Q: A leucine in a proline-containing loop of the target, an HNH endonuclease, lies amid the side chains of a 93-residue minibinder. What surrounds it?

Target: MTTTTKPRAVVERPDSVTHFVCPSAQINSGDANATHHLIPRPLTGPSRTMRCSACGKTEAQLRREVGL

Starting binder: SLKVLKRQFETVKKDFEKMLKKKNIPHTITVEDGKVILTVKIKKAAPDDPNAADVTITDVPAADGSVIRTYNMPIKIAIEAMAEDIADDAASG

The predicted pose of the binder on its target:
Amino acid sequence: MTTTTKPRAVVERPDSVTHFVCPSAQINSGDANATHHLIPRPLTGPSRTMRCSACGKTEAQLRREVGL
Amino acid sequence: SLKVLKRQFETVKKDFEKMLKKKNIPHTITVEDGKVILTVKIKKAAPDDPNAADVTITDVPAADGSVIRTYNMPIKIAIEAMAEDIADDAASG
Repeated sequence: MTTTTKPRAVVERPDSVTHFVCPSAQINSGDANATHHLIPRPLTGPSRTMRCSACGKTEAQLRREVGL
Repeated sequence: SLKVLKRQFETVKKDFEKMLKKKNIPHTITVEDGKVILTVKIKKAAPDDPNAADVTITDVPAADGSVIRTYNMPIKIAIEAMAEDIADDAASG
């Protein structure tokens, strides 16, 4: 979170996007270790898509960004 | 705290159902044991995406080619998801 240009995990062996710090969640909560939190969104759309509630990125986008 | 979430949910539920009625989307919403059970008719479903651990999503094909989708999710997640959909709808005009 400090100076890194790559995602920071809050666990030693991350296997989910919810193990990575979300900058939007950090701002919203004031917690330096706040992570992605997935919710189903949109509820009425064709796909069963999960998105981070803070940053709005899909689980698929986040997996690419964090290297899963 | 469940009492607080239920009150918060009733406000969000009212606005969410208003949005669904405006879009002519058949739905039902019930609350059971700290969970929200939302059923909506999806006219055009897409290939499955991975599910989150706390949310159960069940799709049942209907005769007309649509899908009846049921979400079973914690009240807090329901509040968050419905609020975001309401906000997205308002932003899209």

A: That is target Leu43, met by binder Phe16, Leu38, Tyr71 and Ala81. These structures and all binding effects, however plausible, are computed rather than measured. Each candidate modifies the template, the best binder so far, and its mutations carry forward only if it does better.

Q: Assuming the Ile57Lys, Glu84Asp candidate is built, does it beat the template?

A: Probably not; it is predicted to fall short. Binder Ile57 lies against target Arg48, and binder Glu84 pairs with target Arg41. No reliable pose emerges, but lysine may repel Arg48, and the shorter aspartate may reach Arg41 poorly.

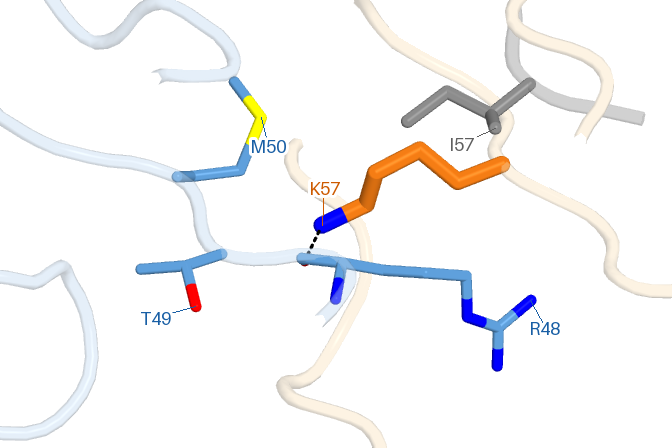
Ile57Lys near target Arg48 and Met50, with the old side chain gray, the new orange and target residues blue. In every panel, a dashed line is a polar contact in that particular model; the text follows the consensus of the predictions, so the two can differ.

Q: Suppose Ala52Gly and Arg69Lys are introduced. What happens to binding?

A: It is expected to weaken. Binder Ala52 touches target Met50, while binder Arg69 hydrogen-bonds to the target backbone at Gly45, Pro46 and Ser47. The new contacts are uncertain; lysine may not reproduce arginine's network, and glycine may loosen its loop.

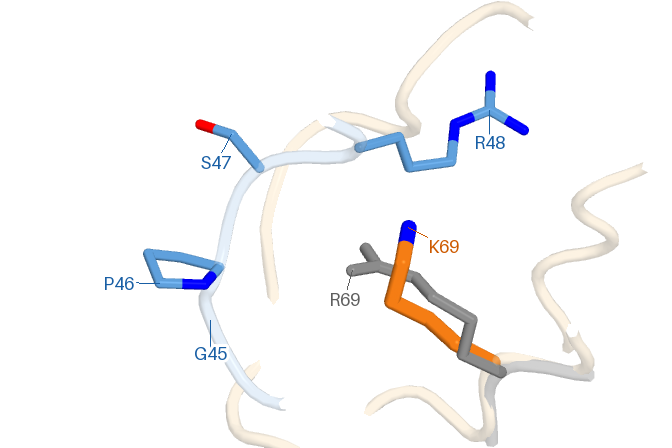
Arg69Lys, overlaid on the template's pose, beside target Gly45 through Arg48.

Q: Would Leu20Tyr, Ala81Tyr, Met82Leu and Asp88Ile outcompete the template?

A: No, the prediction is a heavy loss. Binder Leu20 and Met82 only graze the target, but Ala81 nestles against target Ile39, Pro40 and Leu43, where tyrosine may not fit. Isoleucine also cannot keep binder Asp88's salt bridge to target Arg41. Without a dependable pose, the cause stays open.

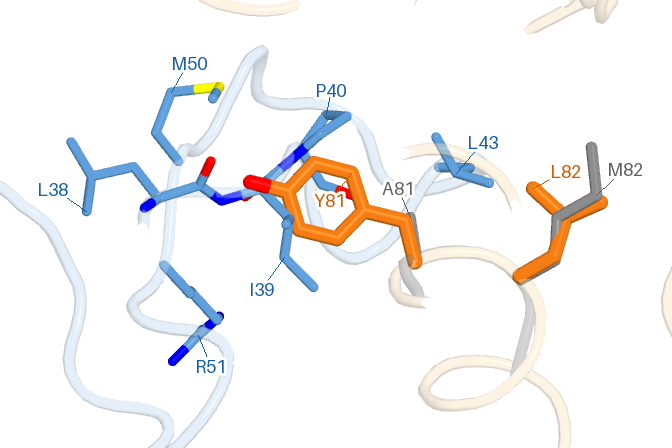
Ala81Tyr and Met82Leu, overlaid on the template's pose, near target Ile39, Pro40 and Leu43.

Q: Does a candidate with Lys44Arg, Ala45Leu, Ile77Leu and Asp85Phe beat the template?

A: It is predicted to fall far short. The first two positions skim target Pro46, and binder Ile77 rests on target His37, Ile39 and Pro40. Binder Asp85 hydrogen-bonds to target Leu43's backbone, which a phenyl ring cannot do. That may matter, though the new arrangement is unresolved.

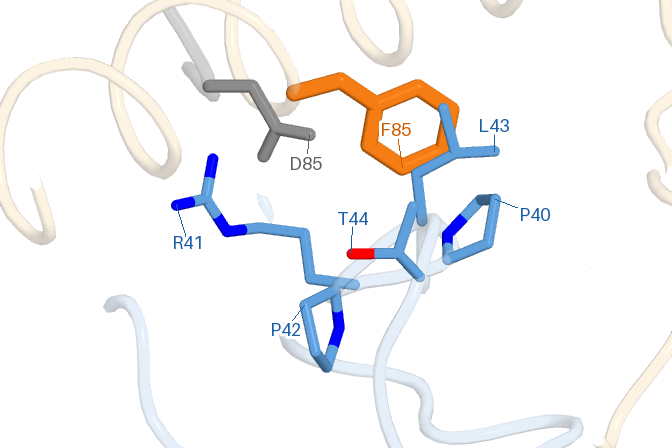
Asp85Phe beside target Pro40 through Thr44.

Q: Suppose Phe16Tyr, Ile42Met, Ala52Gln and Met73Asn go in. What follows?

A: Predicted binding drops sharply. Binder Phe16, Ile42 and Ala52 meet target Leu43, Thr44 and Met50 respectively, with binder Met73 at the edge of target Pro40 and Leu43. Added polarity may suit this largely nonpolar surface badly, but there is no trustworthy pose to check.

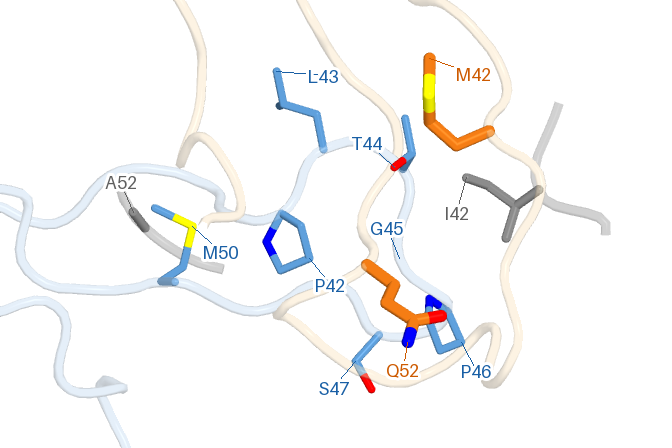
Ile42Met and Ala52Gln, overlaid on the template's pose, with target Pro42 through Ser47 and Met50.

Q: Would Leu20Met, Val40Lys, Ile57Val and Glu84Ala outcompete the template?

A: Yes, they are predicted to, and this becomes the template. Binder Val40 hardly reaches target Leu43, whereas Lys40 hydrogen-bonds to the target backbone at Leu43 and Gly45. A long side chain ending in an amine suits backbone carbonyls, so this may drive the gain, though it is not isolated.

Binder Met20 still just brushes target Thr44, Val57 keeps its hold on target Arg48, and Ala84 touches target Arg41 without the former salt bridge. Elsewhere, binder Met19 and Lys23 replace Ile42 against target Thr44, and binder Tyr71 loses its bond to target Leu43.

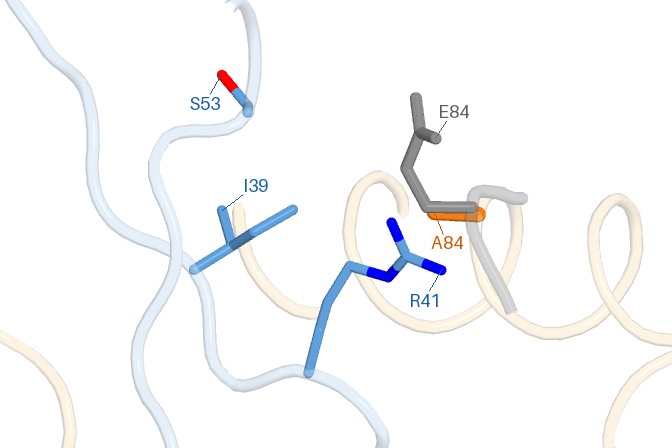
Glu84Ala near target Ile39, Arg41 and Ser53.

Q: Assuming Ala46Lys and Ala52Ser are made, do they beat this template?

A: Probably not; they are modelled as about even, so the template stays. Binder position 46 shifts from target Ser47 to Pro46, and Ser52 still touches target Met50. Binder Asp48 gains contacts with target Ser47 and Arg48, to no evident benefit.

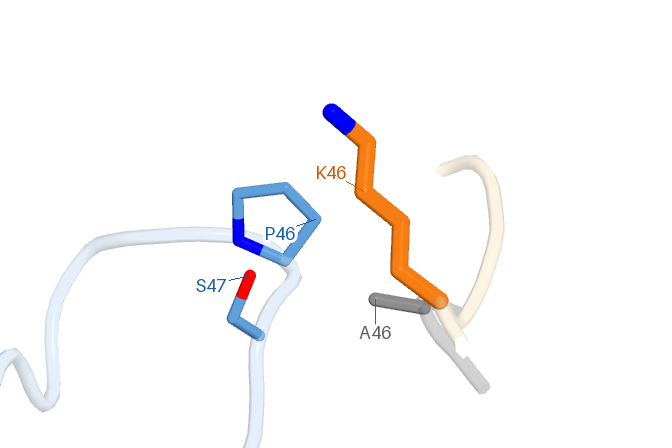
Ala46Lys beside target Pro46 and Ser47.

Q: What happens with Lys44Ala, Pro50Asp, Asn51Asp and Val55Ala?

A: Binding is expected to weaken. Binder Val55 sits against target Pro40 and Met50, and alanine loses both, a plausible cost of shrinking a nonpolar side chain. Binder Asp50 reaches target Ala60, but Asp51 makes no lasting contact, and position 44 stays marginal.

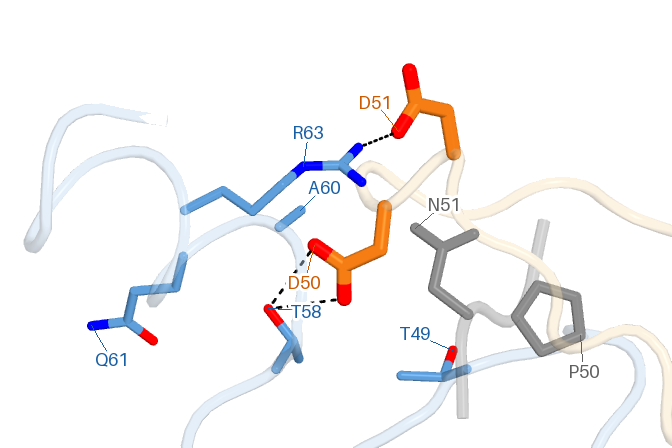
Pro50Asp and Asn51Asp, with the old binder overlaid on the new pose, near target Thr49, Ala60 and Arg63.

Q: Would Ile77Leu with Glu80Lys outcompete the template?

A: No, it is predicted to lose. Binder Leu77 keeps target Ile39 and Pro40 but lets go of His37. Binder Lys80 gives up glutamate's hydrogen bond to that histidine and its packing against Ile39. Both mutations seem to loosen this edge of the site.

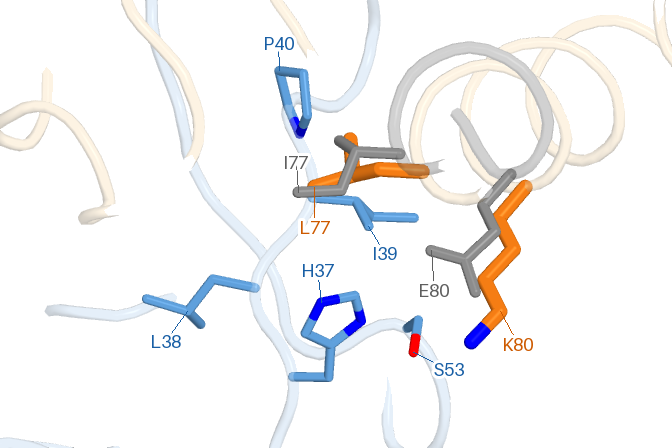
Ile77Leu and Glu80Lys near target His37, Ile39 and Pro40.

Q: If the Asp59Tyr, Asp88Tyr candidate is built, does it beat the template?

A: It is expected to trail far behind. Binder Asp59 lies near target Arg48, and Asp88 pairs with target Arg41. The candidate cannot be placed with confidence, but trading acids for bulky neutral rings plausibly sacrifices attraction to both arginines.

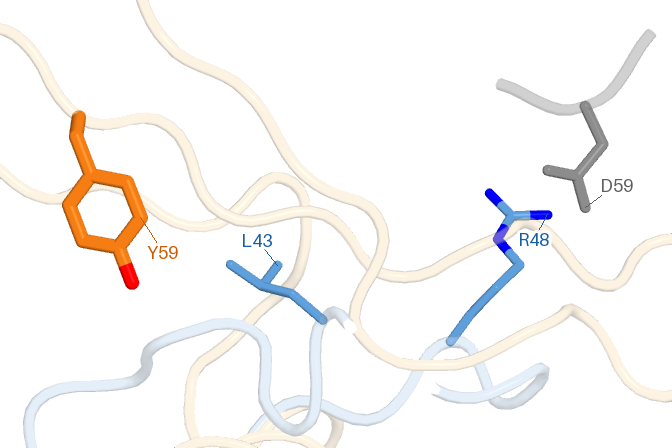
Asp59Tyr, overlaid on the template's pose, with target Leu43 and Arg48.

Q: Suppose Pro50Asp and Asp88Glu are introduced. How does binding respond?

A: It is predicted to improve, and both mutations join the template. Binder Pro50 only grazes target Glu59; Asp50 lies against target Thr49, Met50 and Glu59 and hydrogen-bonds to the backbone of Met50 and Ala60. Those bonds may outweigh the like charge of Glu59. Binder Glu88 keeps the salt bridge to target Arg41, and either mutation could contribute.

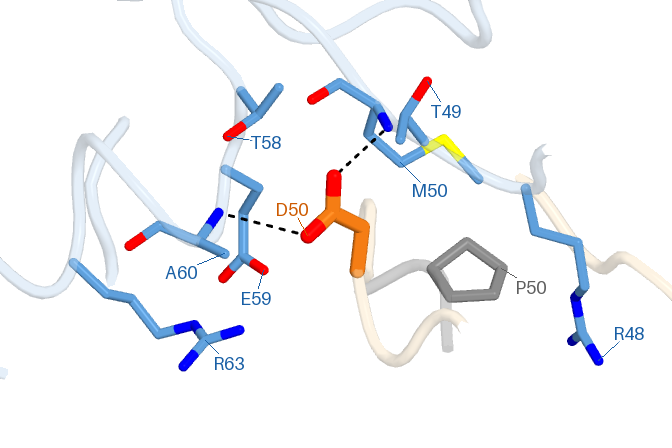
Pro50Asp among target Thr49, Met50, Glu59 and Ala60.

Q: Would Lys41Arg, Asn51Asp, Val57Asp and Asp85Gln outcompete that template?

A: No, they are predicted to lose badly. Binder Asp57 gains a salt bridge to target Arg48, but Gln85 loses the one to target Arg41, despite bonding to target Leu43 and Thr44. Binder Asp51 drops a backbone hydrogen bond to target Glu59, and neighbouring Asp50 loses its bond to target Met50. Binder position 41 stays out of steady contact. The losses apparently dominate.

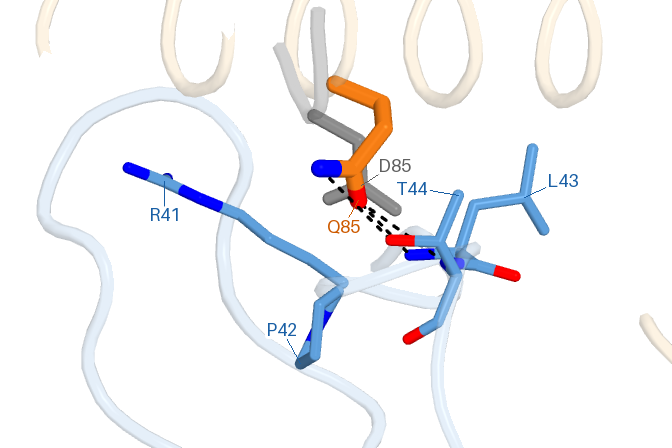
Asp85Gln beside target Arg41 through Thr44.

Q: Assuming Asn51Asp and Glu80Ile are made, do they beat the template?

A: Modelled binding is far weaker. Binder Asp51 again loses the bond to target Glu59, perhaps through charge repulsion. Binder Ile80 still touches target Ile39 but cannot hydrogen-bond to target His37, which also slips from binder Ile77. Neither mutation can be blamed alone.

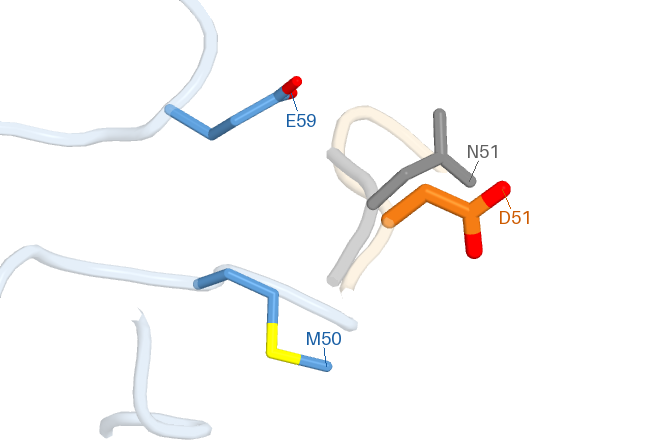
Asn51Asp near target Met50 and Glu59.

Q: What if Ala45Leu, Asp49Glu, Ala52Thr and Asp85Leu go in?

A: Expected binding falls steeply. Binder positions 45 and 49 are peripheral, while Ala52 fits against target Leu38 and Met50, where threonine may crowd. Leucine cannot replace binder Asp85's polar bonds to target Arg41 and Leu43. With the pose unsettled, these explanations are tentative.

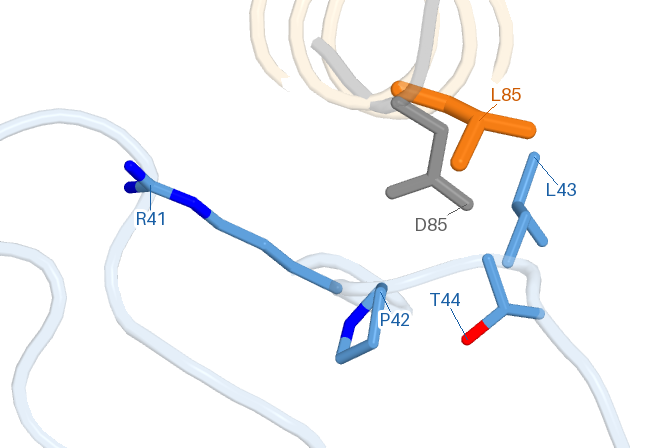
Asp85Leu beside target Arg41 through Thr44.

Q: Would Asp15Pro, Lys40Arg, Lys43Pro and Val57Ala outcompete the template?

A: No, they are predicted to lose. Binder Arg40 keeps lysine's backbone bonds and adds target Thr44, and Ala57 still holds target Arg48, so these contacts do not explain it. The prolines make no stable target contact but may strain the fold; binder Ala46 and Asp50 lose bonds to target Pro46 and Met50 respectively.

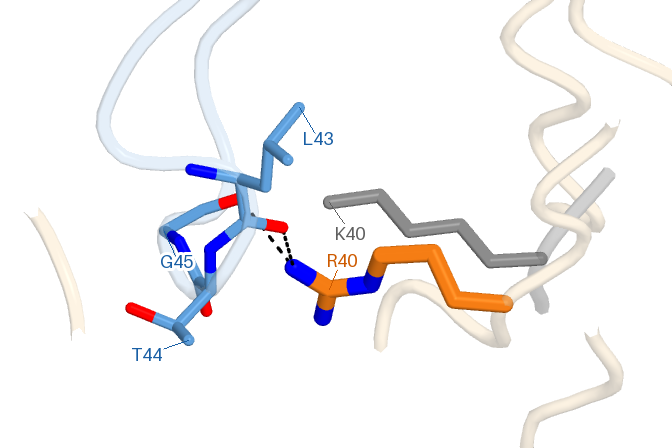
Lys40Arg beside target Leu43, Thr44 and Gly45.

Q: Does a candidate with Asp48Glu, Asp59Tyr, Ala81Tyr and Glu88Ser beat the template?

A: It is predicted to fall far short. Binder Asp48 hydrogen-bonds to target Ser47 and Arg48, a fit that glutamate may upset. Binder Asp59 and Glu88 form salt bridges to target Arg48 and Arg41 that neutral replacements cannot, and Tyr81 may again be too bulky. No credible pose distinguishes these possibilities.

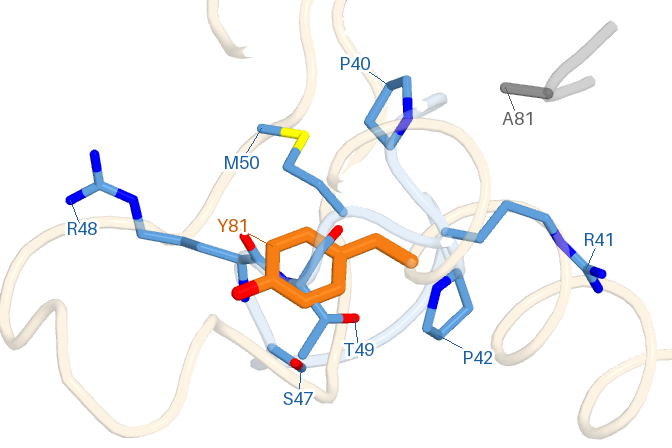
Ala81Tyr, overlaid on the template's pose, with target Pro40 through Pro42 and Ser47 through Met50.

Q: Which design is best overall?

A: The template carrying Leu20Met, Val40Lys, Pro50Asp, Ile57Val, Glu84Ala and Asp88Glu. It is predicted to bind far better than the start, with a confidently modelled interface.

Final binder: SLKVLKRQFETVKKDFEKMMKKKNIPHTITVEDGKVILTKKIKKAAPDDDNAADVTVTDVPAADGSVIRTYNMPIKIAIEAMAADIAEDAASG

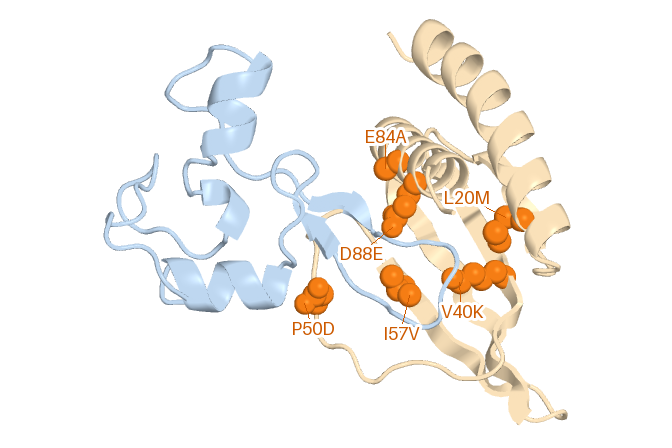
The final complex, with the target pale blue, the binder pale orange and side chains that differ from the start as orange spheres.

Q: What does this target want from a binder?

A: The predictions favor nonpolar packing around target Ile39, Pro40, Leu43 and Met50, supplied by binder Phe16, Val55, Tyr71 and Ile77, with small residues at 52 and 81. They favor hydrogen bonds to the target's loop backbone from binder Lys40, Asp50, Arg69 and Asp85. Acids at binder 85 and 88 suit target Arg41, as binder Asp59 suits target Arg48 and binder Glu80 suits target His37.

They disfavor bulk at binder 81, neutral residues at 85 or 88, aspartate at 51, charge at 57, and replacing Glu80 or shrinking Val55. Since every candidate combines mutations, each single-position preference remains an inference.